The target is a polyketide cyclase from Bacillales: MNGKEIYQVWMNAWNKDISILHDITDENCTVHQAKTEGKDSDSTKGVKALMDVVESAKYYFENVQMSPVVQPIAEGDYVSARWNFKGSYNGNMEGARAEKGKHVSFDGTDIFRIKNGKIKDYWVSSDVIDFMNQLEAF

The starting binder is a 74-residue minibinder: GLTEEEEEEEMKEALRQVRSLLEFAKPFGGSSQELLEFASLVFERFIRSVDPNFPSFREFLRELIRIVYEFVSR

Predicted structure:
């Protein structure tokens, strides 16, 4: 499966069926995060790591819909896209002052590294200030 | 007003909310600069939410700084 096809499966995992990630994820897949806790490489790996990304977001939002803003671009072992996330806030974030039901929409960019037709690495950067402002986090 | 116990609980709740907000931002990534800016905005919101005349304000400030510092330095 090429990088663009894998990216489409990633969108379908968000929008339809998270379990399809089992088919496209390397057993040692690493989700790379910004250096806050500093523990991405010593923590969860494999399909669980990617499922946690999706499940963590869905813990706070209902009716989540992911869509490409910039269609996936593939070069060598890498695929990247700019995406839009939409969802309805469910009130579960302590400290956020937005009301339950608040519609949010924000963009980000991610990169997958593909090896042997499977996701081996994931990086994401999103518009955090915009997103948290919509949740009235500050 | 509030009793000393009620004020301390209010400060503990504020610190819990700060930690929750910062931990939530982590899985969505962002550049180091964006995360620093967010942490600064959270700090500013919460330092203003507590009366500086509370007997425990100094400890609250120290804990708030520690939580924000840990977030930005990792």

The site on the target combines a hydrophobic pocket around Trp14, Phe106 and Phe131, a patch formed by Met132, Ala137 and Phe138, and a loop from Met93 to Arg97. The binder meets it mainly with its first two helices. All structures and outcomes here are computed, and real binding may differ. Mutated residues are always the binder's, the partners they touch are the target's, and the parent is the best design so far.

We begin with alanine in place of Gln17, arginine in place of Lys26 and glutamine in place of Arg74. Gln17 rests on Gly95 and Lys26 on Gln33, while Arg74 grazes Lys35 and Thr36. With these mutations, contact with the target should weaken sharply. The model cannot place the binder reliably, and such modest contacts do not explain why.

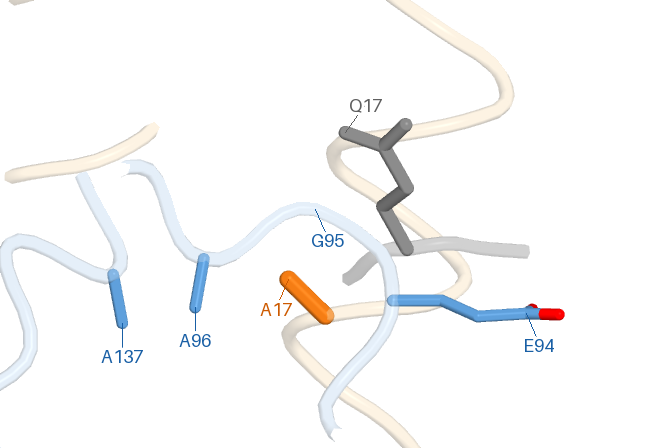
Alanine in place of Gln17 near the target's Glu94, Gly95 and Ala137, with the old side chain gray, the new one orange and target residues blue. Here and below, any dashes link polar atoms that lie close in one sampled model; only those that persist from model to model count as bonds in the text.

The next variant has tyrosine in place of Phe38, glutamate in place of Arg45 and leucine in place of Phe71. Phe38 lies on Val128, Met132, Ala137 and Phe138. Arg45 hydrogen-bonds to the backbone of Gly95 and Ala137, close to the like-charged Arg97, and Phe71 is peripheral. The combination greatly weakens predicted binding, leaving no dependable pose. Glutamate cannot donate arginine's hydrogen bonds, and tyrosine may bury a hydroxyl unfavorably.

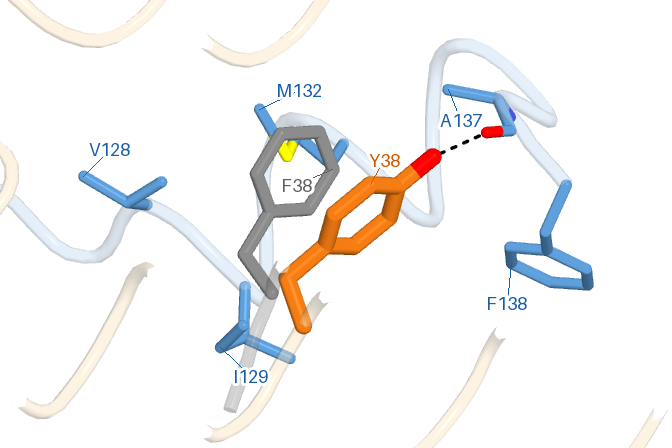
Tyrosine in place of Phe38, with the target's Val128, Met132, Ala137 and Phe138.

Now take leucine in place of Phe24, isoleucine in place of Pro27 and glutamate in place of Ser49. Phe24 contacts Tyr60, Phe61, Met93, Phe131 and Met132; Pro27 skims Val124, and Ser49 has no steady partner. On this prediction, the mutations would make binding stronger. Leu24 keeps Tyr60 and Phe131, Ile27 reaches Val53 and Ser56, and Glu49 just approaches Arg97. The added hydrophobic packing at position 27 may help, though the three effects cannot be separated. This variant becomes the parent.

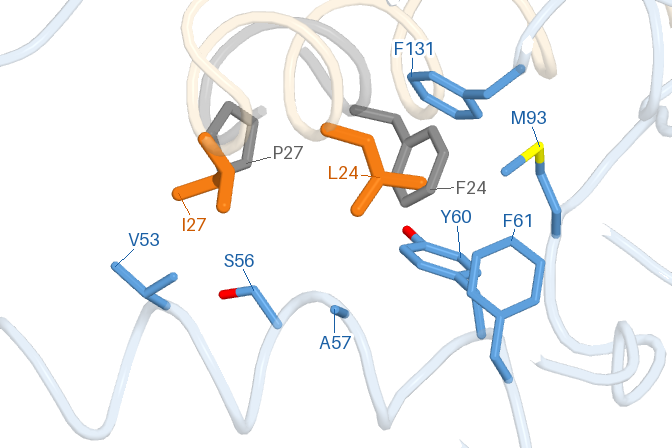
Leucine in place of Phe24 and isoleucine in place of Pro27, with the target's Val53, Ser56, Tyr60 and Phe131.

On that parent we try aspartate in place of Ser20, glutamate in place of Phe38 and threonine in place of Val42. Ser20 hydrogen-bonds to Tyr60, Phe38 covers the Met132 patch, and Val42 brushes its edge. In this variant, the binder's modelled hold is far weaker, with no trustworthy placement. Burying a carboxylate on that nonpolar patch is probably costly.

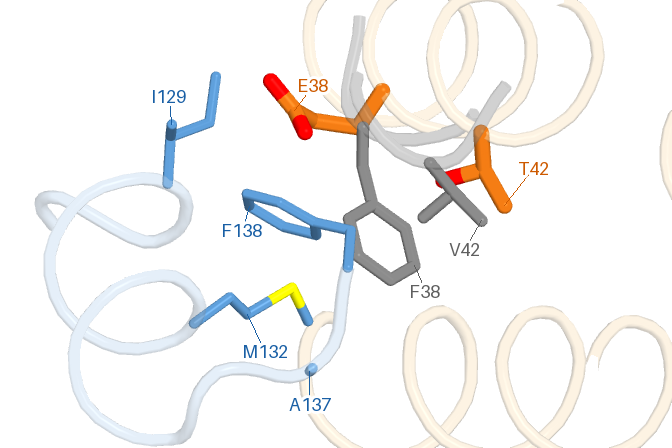
Glutamate in place of Phe38 and threonine in place of Val42, with the target's Met132, Ala137 and Phe138.

Next come valine in place of Leu21, aspartate in place of Leu41 and valine in place of Ser73. Leu21 sits against Met93, Met132 and Ala137, Leu41 leans on Phe138, and Ser73 hardly meets the target. When these are applied, predicted contact should weaken drastically. No clear pose emerges; valine may be too short, and aspartate is a poor partner for an aromatic ring.

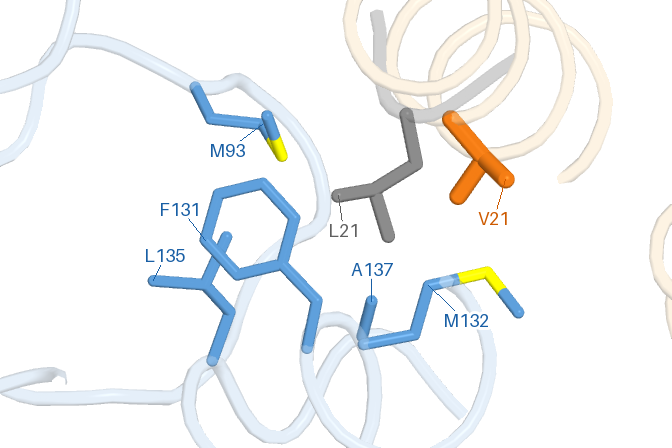
Valine in place of Leu21, with the target's Met93, Met132 and Ala137.

Another variant carries glycine in place of Ala14, valine in place of Ala25 and glutamine in place of Glu34. Ala14 has no steady partner, Ala25 touches Val128, and Glu34 lies along Val128 and Ile129. This set weakens predicted binding. The binder shifts: Val25 keeps Val128, Gln34 retains only Ile129, and Gln17 loses its backbone hydrogen bond to Glu94. Extra bulk at position 25 may displace the helix, which glycine could also loosen.

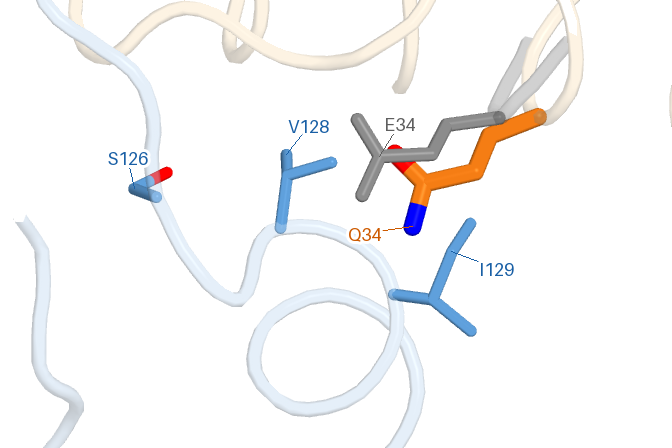
Glutamine in place of Glu34, with the target's Ser126, Val128 and Ile129.

Consider glutamine in place of Arg16, lysine in place of Leu21 and threonine in place of Gly29. Arg16 rests on Glu94, Leu21 lies between the two methionines, and Gly29 passes Val124 and Ser125. On this prediction, binding would be much weaker. The binder's position is uncertain, plausibly because lysine brings charge into a greasy recess.

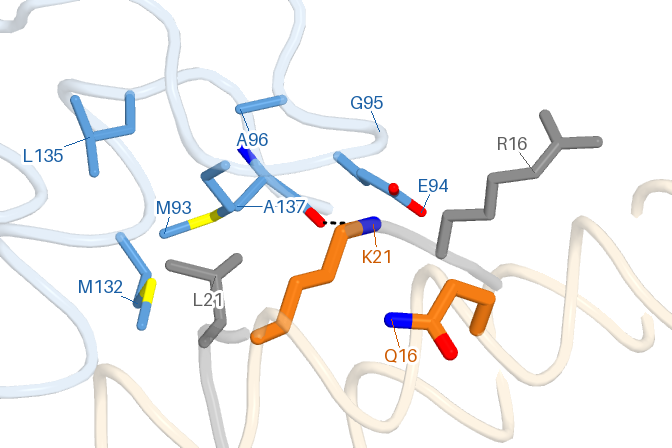
Lysine in place of Leu21 and glutamine in place of Arg16, with the target's Met93, Glu94 and Met132.

Then we have arginine in place of Ser31, alanine in place of Phe38 and methionine in place of Leu41. Ser31 grazes the target's Ala34, while the other two share Phe138. Here the binder's computed hold is far weaker, and its placement unresolved. Alanine probably leaves too much of the hydrophobic patch uncovered.

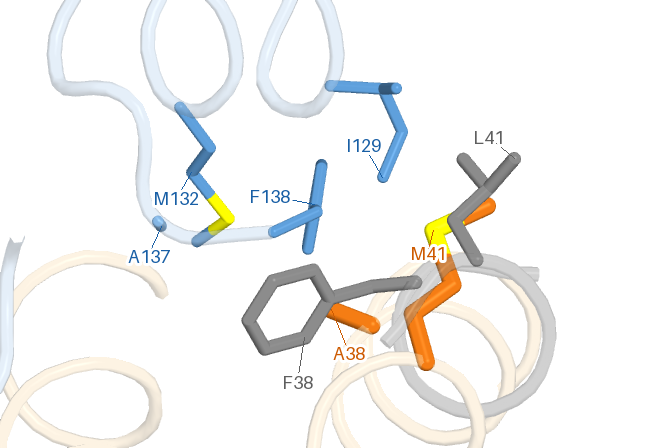
Alanine in place of Phe38 and methionine in place of Leu41, with the target's Met132, Ala137 and Phe138.

The following variant combines aspartate in place of Ser20, lysine in place of Leu21 and threonine in place of Leu41. The originals touch Tyr60, the methionines and Phe138, respectively. With these mutations, contact should fall away steeply in the model. There is no reliable complex to inspect, but all three add polarity against largely nonpolar partners.

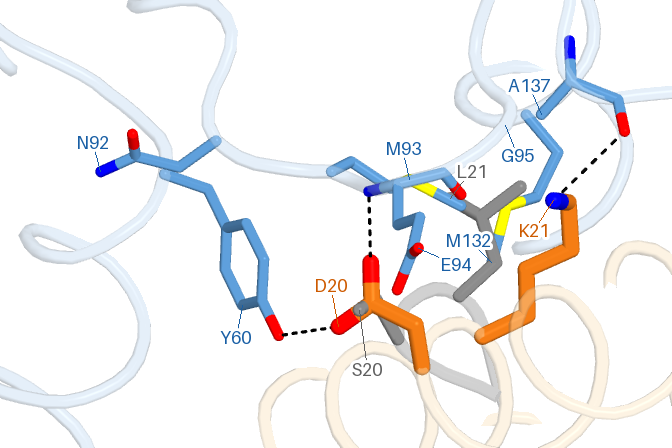
Lysine in place of Leu21 and aspartate in place of Ser20, with the target's Tyr60, Met93 and Met132.

We turn to histidine in place of Gln17, asparagine in place of Phe28 and phenylalanine in place of Ser31. Gln17 lies along the Met93 loop, and Ser31 is marginal. Phe28 fills the pocket of Trp14, Ala57, Trp83, Phe85, Phe106 and Phe131, its backbone hydrogen-bonded to Ser126. The combination severely weakens predicted binding, with no convincing pose. Small, polar asparagine seems ill suited to this aromatic lining.

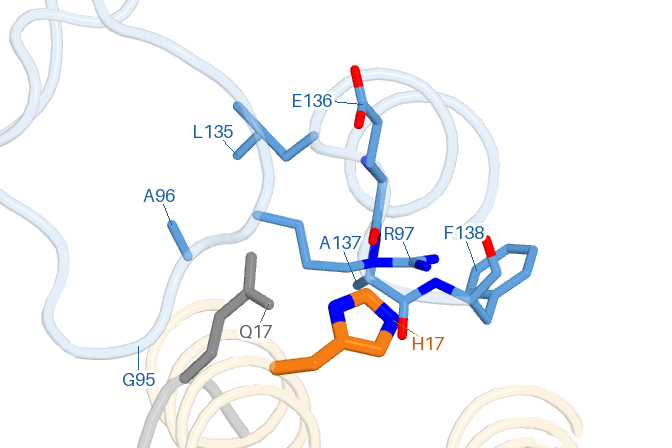
Histidine in place of Gln17, laid onto the parent's pose, with the target's Gly95, Arg97 and Ala137.

Now come alanine in place of Arg16, alanine in place of Leu24 and lysine in place of Arg45. Arg16 touches Glu94, Leu24 meets Tyr60 and Phe131, and Arg45 lies against Arg97 and Phe138. On this prediction, the mutations would make binding far weaker. No placement is secure. Alanine may leave a gap at position 24, and lysine lacks arginine's flat surface for packing.

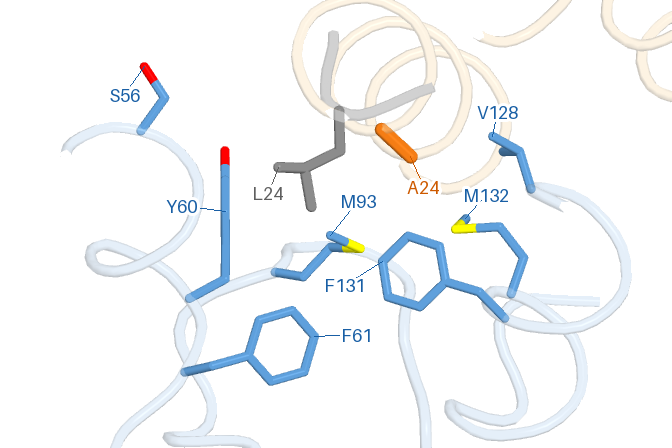
Alanine in place of Leu24, with the target's Tyr60, Met93 and Phe131.

Next are methionine in place of Leu21, leucine in place of Phe28 and phenylalanine in place of Leu41. The originals occupy the methionine recess, the aromatic pocket and the face of Phe138. In this variant, the binder's predicted hold is much weaker, and the pose undefined. All three remain hydrophobic, so shape presumably matters somewhere among them.

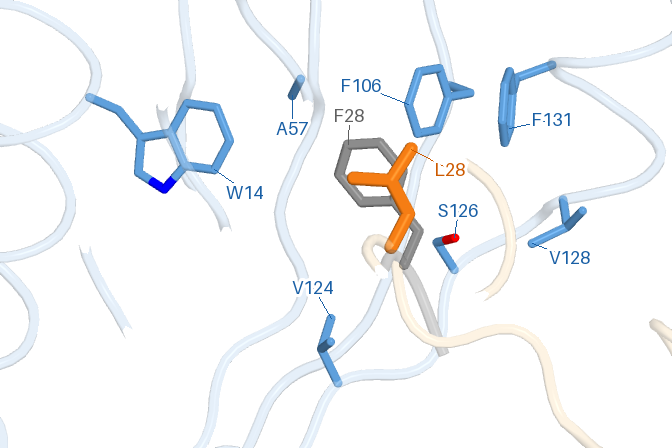
Leucine in place of Phe28, with the target's Trp14, Phe106 and Phe131.

Take glutamate in place of Gln17, lysine in place of Leu24 and isoleucine in place of Phe28. The old residues contact the Met93 loop, Tyr60 and Phe131, and the aromatic pocket. When these are applied, predicted contact should persist at about the same strength. Glu17 forms a salt bridge with Arg97, and Lys24 lies on Tyr60 and Met93, presumably using its long hydrocarbon stem. Ile28 loses the pocket's depths but keeps Phe131 and a backbone hydrogen bond to Ser126. The salt bridge may offset the lost packing. The parent stays.

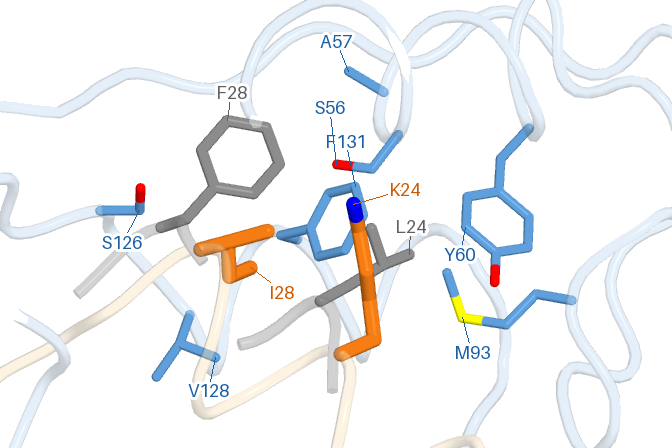
Isoleucine in place of Phe28 and lysine in place of Leu24, with the target's Tyr60, Met93, Ser126 and Phe131.

Another variant has methionine in place of Gln17, isoleucine in place of Ala25 and arginine in place of Glu37. The originals touch the Met93 loop, Val128 and Ile129, respectively. This set greatly weakens predicted binding. Met17 stays on the loop without the backbone bond to Glu94, while Ile25 and Arg37 have no steady partners. Larger side chains may fit poorly beside Val128 and Ile129.

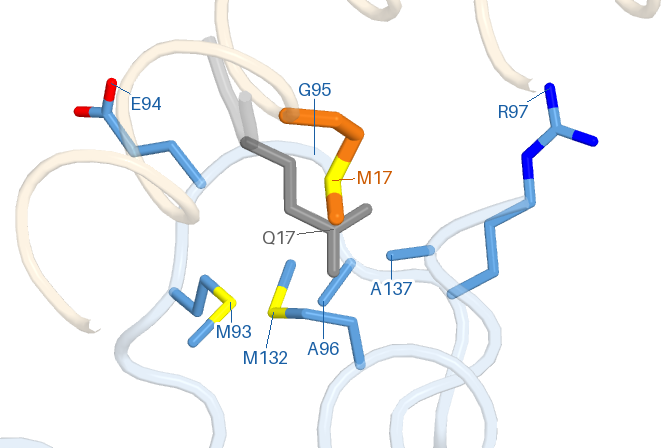
Methionine in place of Gln17, with the target's Glu94, Gly95, Ala96 and Ala137.

We then try valine in place of Glu13, methionine in place of Ile27 and glutamine in place of Leu41. Glu13 meets Gly95, Ile27 meets Val53 and Ser56, and Leu41 meets Phe138. On this prediction, binding would be far weaker. Val13 and Gln41 keep those partners, Met27 trades Ser56 for the target's Ala34, and Gln17 loses its backbone bond. These changes hardly explain so large a drop, though glutamine may suit Phe138 poorly.

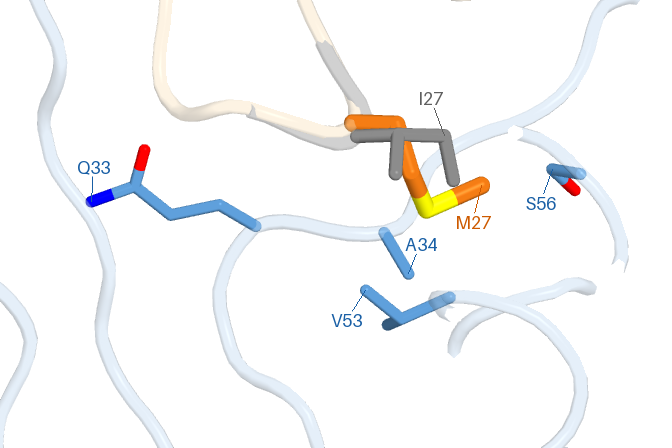
Methionine in place of Ile27, with the target's Ala34, Val53 and Ser56.

Now consider tyrosine in place of Arg16, isoleucine in place of Glu34 and tyrosine in place of Glu49. Arg16 lies on Glu94, Glu34 on Val128 and Ile129, and Glu49 near Arg97. In this variant, the binder's modelled hold is much weaker, with no credible pose. Removing charges that complement Glu94 and Arg97 may contribute.

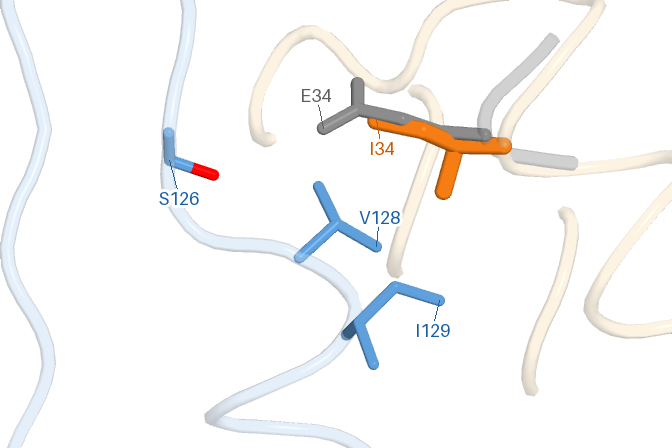
Isoleucine in place of Glu34, with the target's Ser126, Val128 and Ile129.

Next come alanine in place of Gln17, phenylalanine in place of Leu21 and leucine in place of Phe38. Gln17 runs along the Met93 loop, Leu21 touches Met93, Met132 and Ala137, and Phe38 covers the Phe138 patch. With these mutations, predicted contact should strengthen. Ala17 withdraws from the loop while Phe21 spreads onto Gly95 and Ala96. Leu38 keeps Met132 and Phe138, and Leu24 gains both methionines. The smaller neighbors may make room for the ring; alanine at 17 also appeared in a poor variant, so context seems to matter. All three carry forward in the new parent.

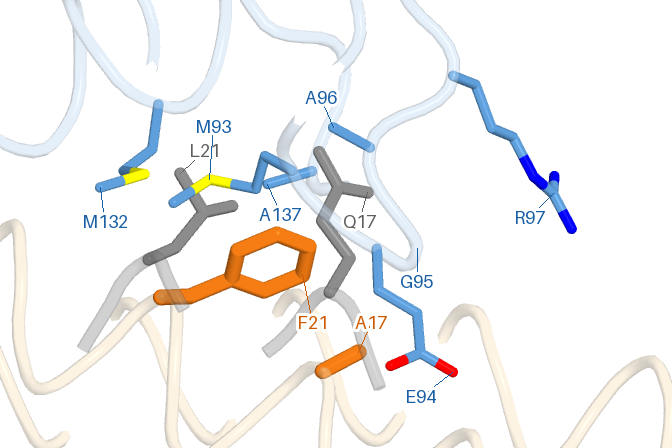
Phenylalanine in place of Leu21 and alanine in place of Gln17, with the target's Met93, Gly95, Ala96 and Ala137.

From there we try glycine in place of Leu24, serine in place of Gly30 and aspartate in place of Glu37. Leu24 contacts Tyr60, Met93, Phe131 and Met132, Gly30 skims Val128, and Glu37 rests on Ile129. The combination sharply weakens predicted binding. Ser30 settles on Val128, but Gly24 and Asp37 scarcely reach the target, and Ile27 loses Ala34 and Val53. Glycine probably leaves a cavity and destabilizes the helix.

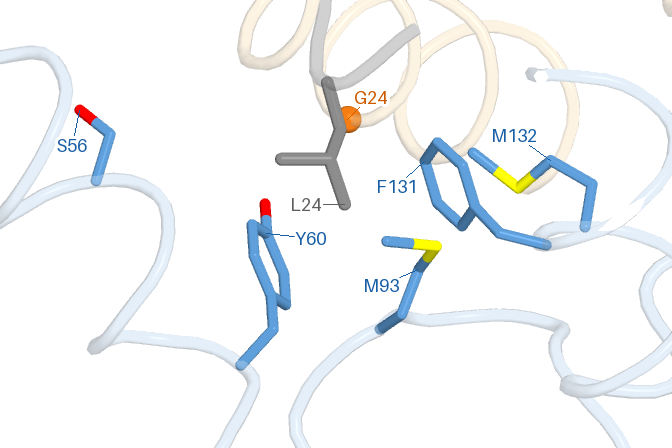
Glycine in place of Leu24, with the target's Tyr60, Met93, Phe131 and Met132.

Now take methionine in place of Leu24, isoleucine in place of Glu34 and lysine in place of Ser73. Leu24 sits in the same cluster, Glu34 touches Val128, and Ser73 brushes the target's Glu37 and Gly38. On this prediction, binding would be much weaker. Met24 keeps all of leucine's partners, Ile34 adds Ile129, and Lys73 makes a backbone hydrogen bond with the target's Glu37. Those contacts do not explain the result, although lost hydrogen bonds from Lys26 to Lys35 and from Ile27 to Gln33 may contribute.

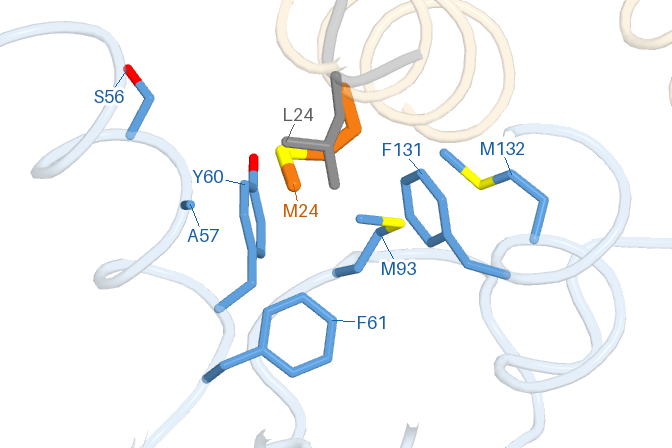
Methionine in place of Leu24, with the target's Tyr60, Met93, Phe131 and Met132.

The best design is therefore the parent carrying Ala17, Phe21, Leu24, Ile27, Leu38 and Glu49, with a confidently modelled interface and far better predicted binding than the start: GLTEEEEEEEMKEALRAVRSFLELAKIFGGSSQELLELASLVFERFIREVDPNFPSFREFLRELIRIVYEFVSR

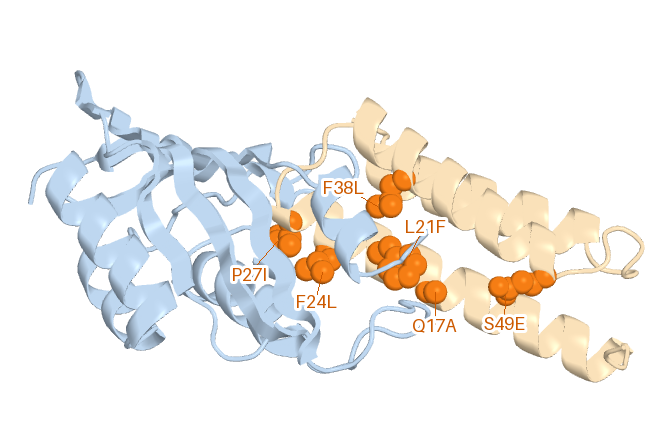
The final complex, with the target pale blue, the binder pale orange and side chains that differ from the start as orange spheres.

The predictions favor a hydrophobic face with well-matched shapes, though no mutation was tested alone. On the binder's first helix, that means phenylalanine at 21 against the Met93 loop with a small neighbor at 17, leucine at 24 against Tyr60 and Phe131, alanine at 25, and isoleucine at 27 against Val53. Phe28 fills the aromatic pocket while its backbone bonds to Ser126, although one variant with Ile28 and Lys24 holds level. On the second helix, leucines at 38 and 41 cover the Phe138 patch, and every variant replacing Leu41 fares much worse.

Around this core, the favored design pairs Arg16 with the target's Glu94 and Glu49 with its Arg97, keeps Arg45 for hydrogen bonds to the target backbone, and retains glutamates at 34 and 37. The predictions argue against charge at 21, 38 or 41, very small residues at 24 or 38, a polar residue at 28, and added bulk at 25.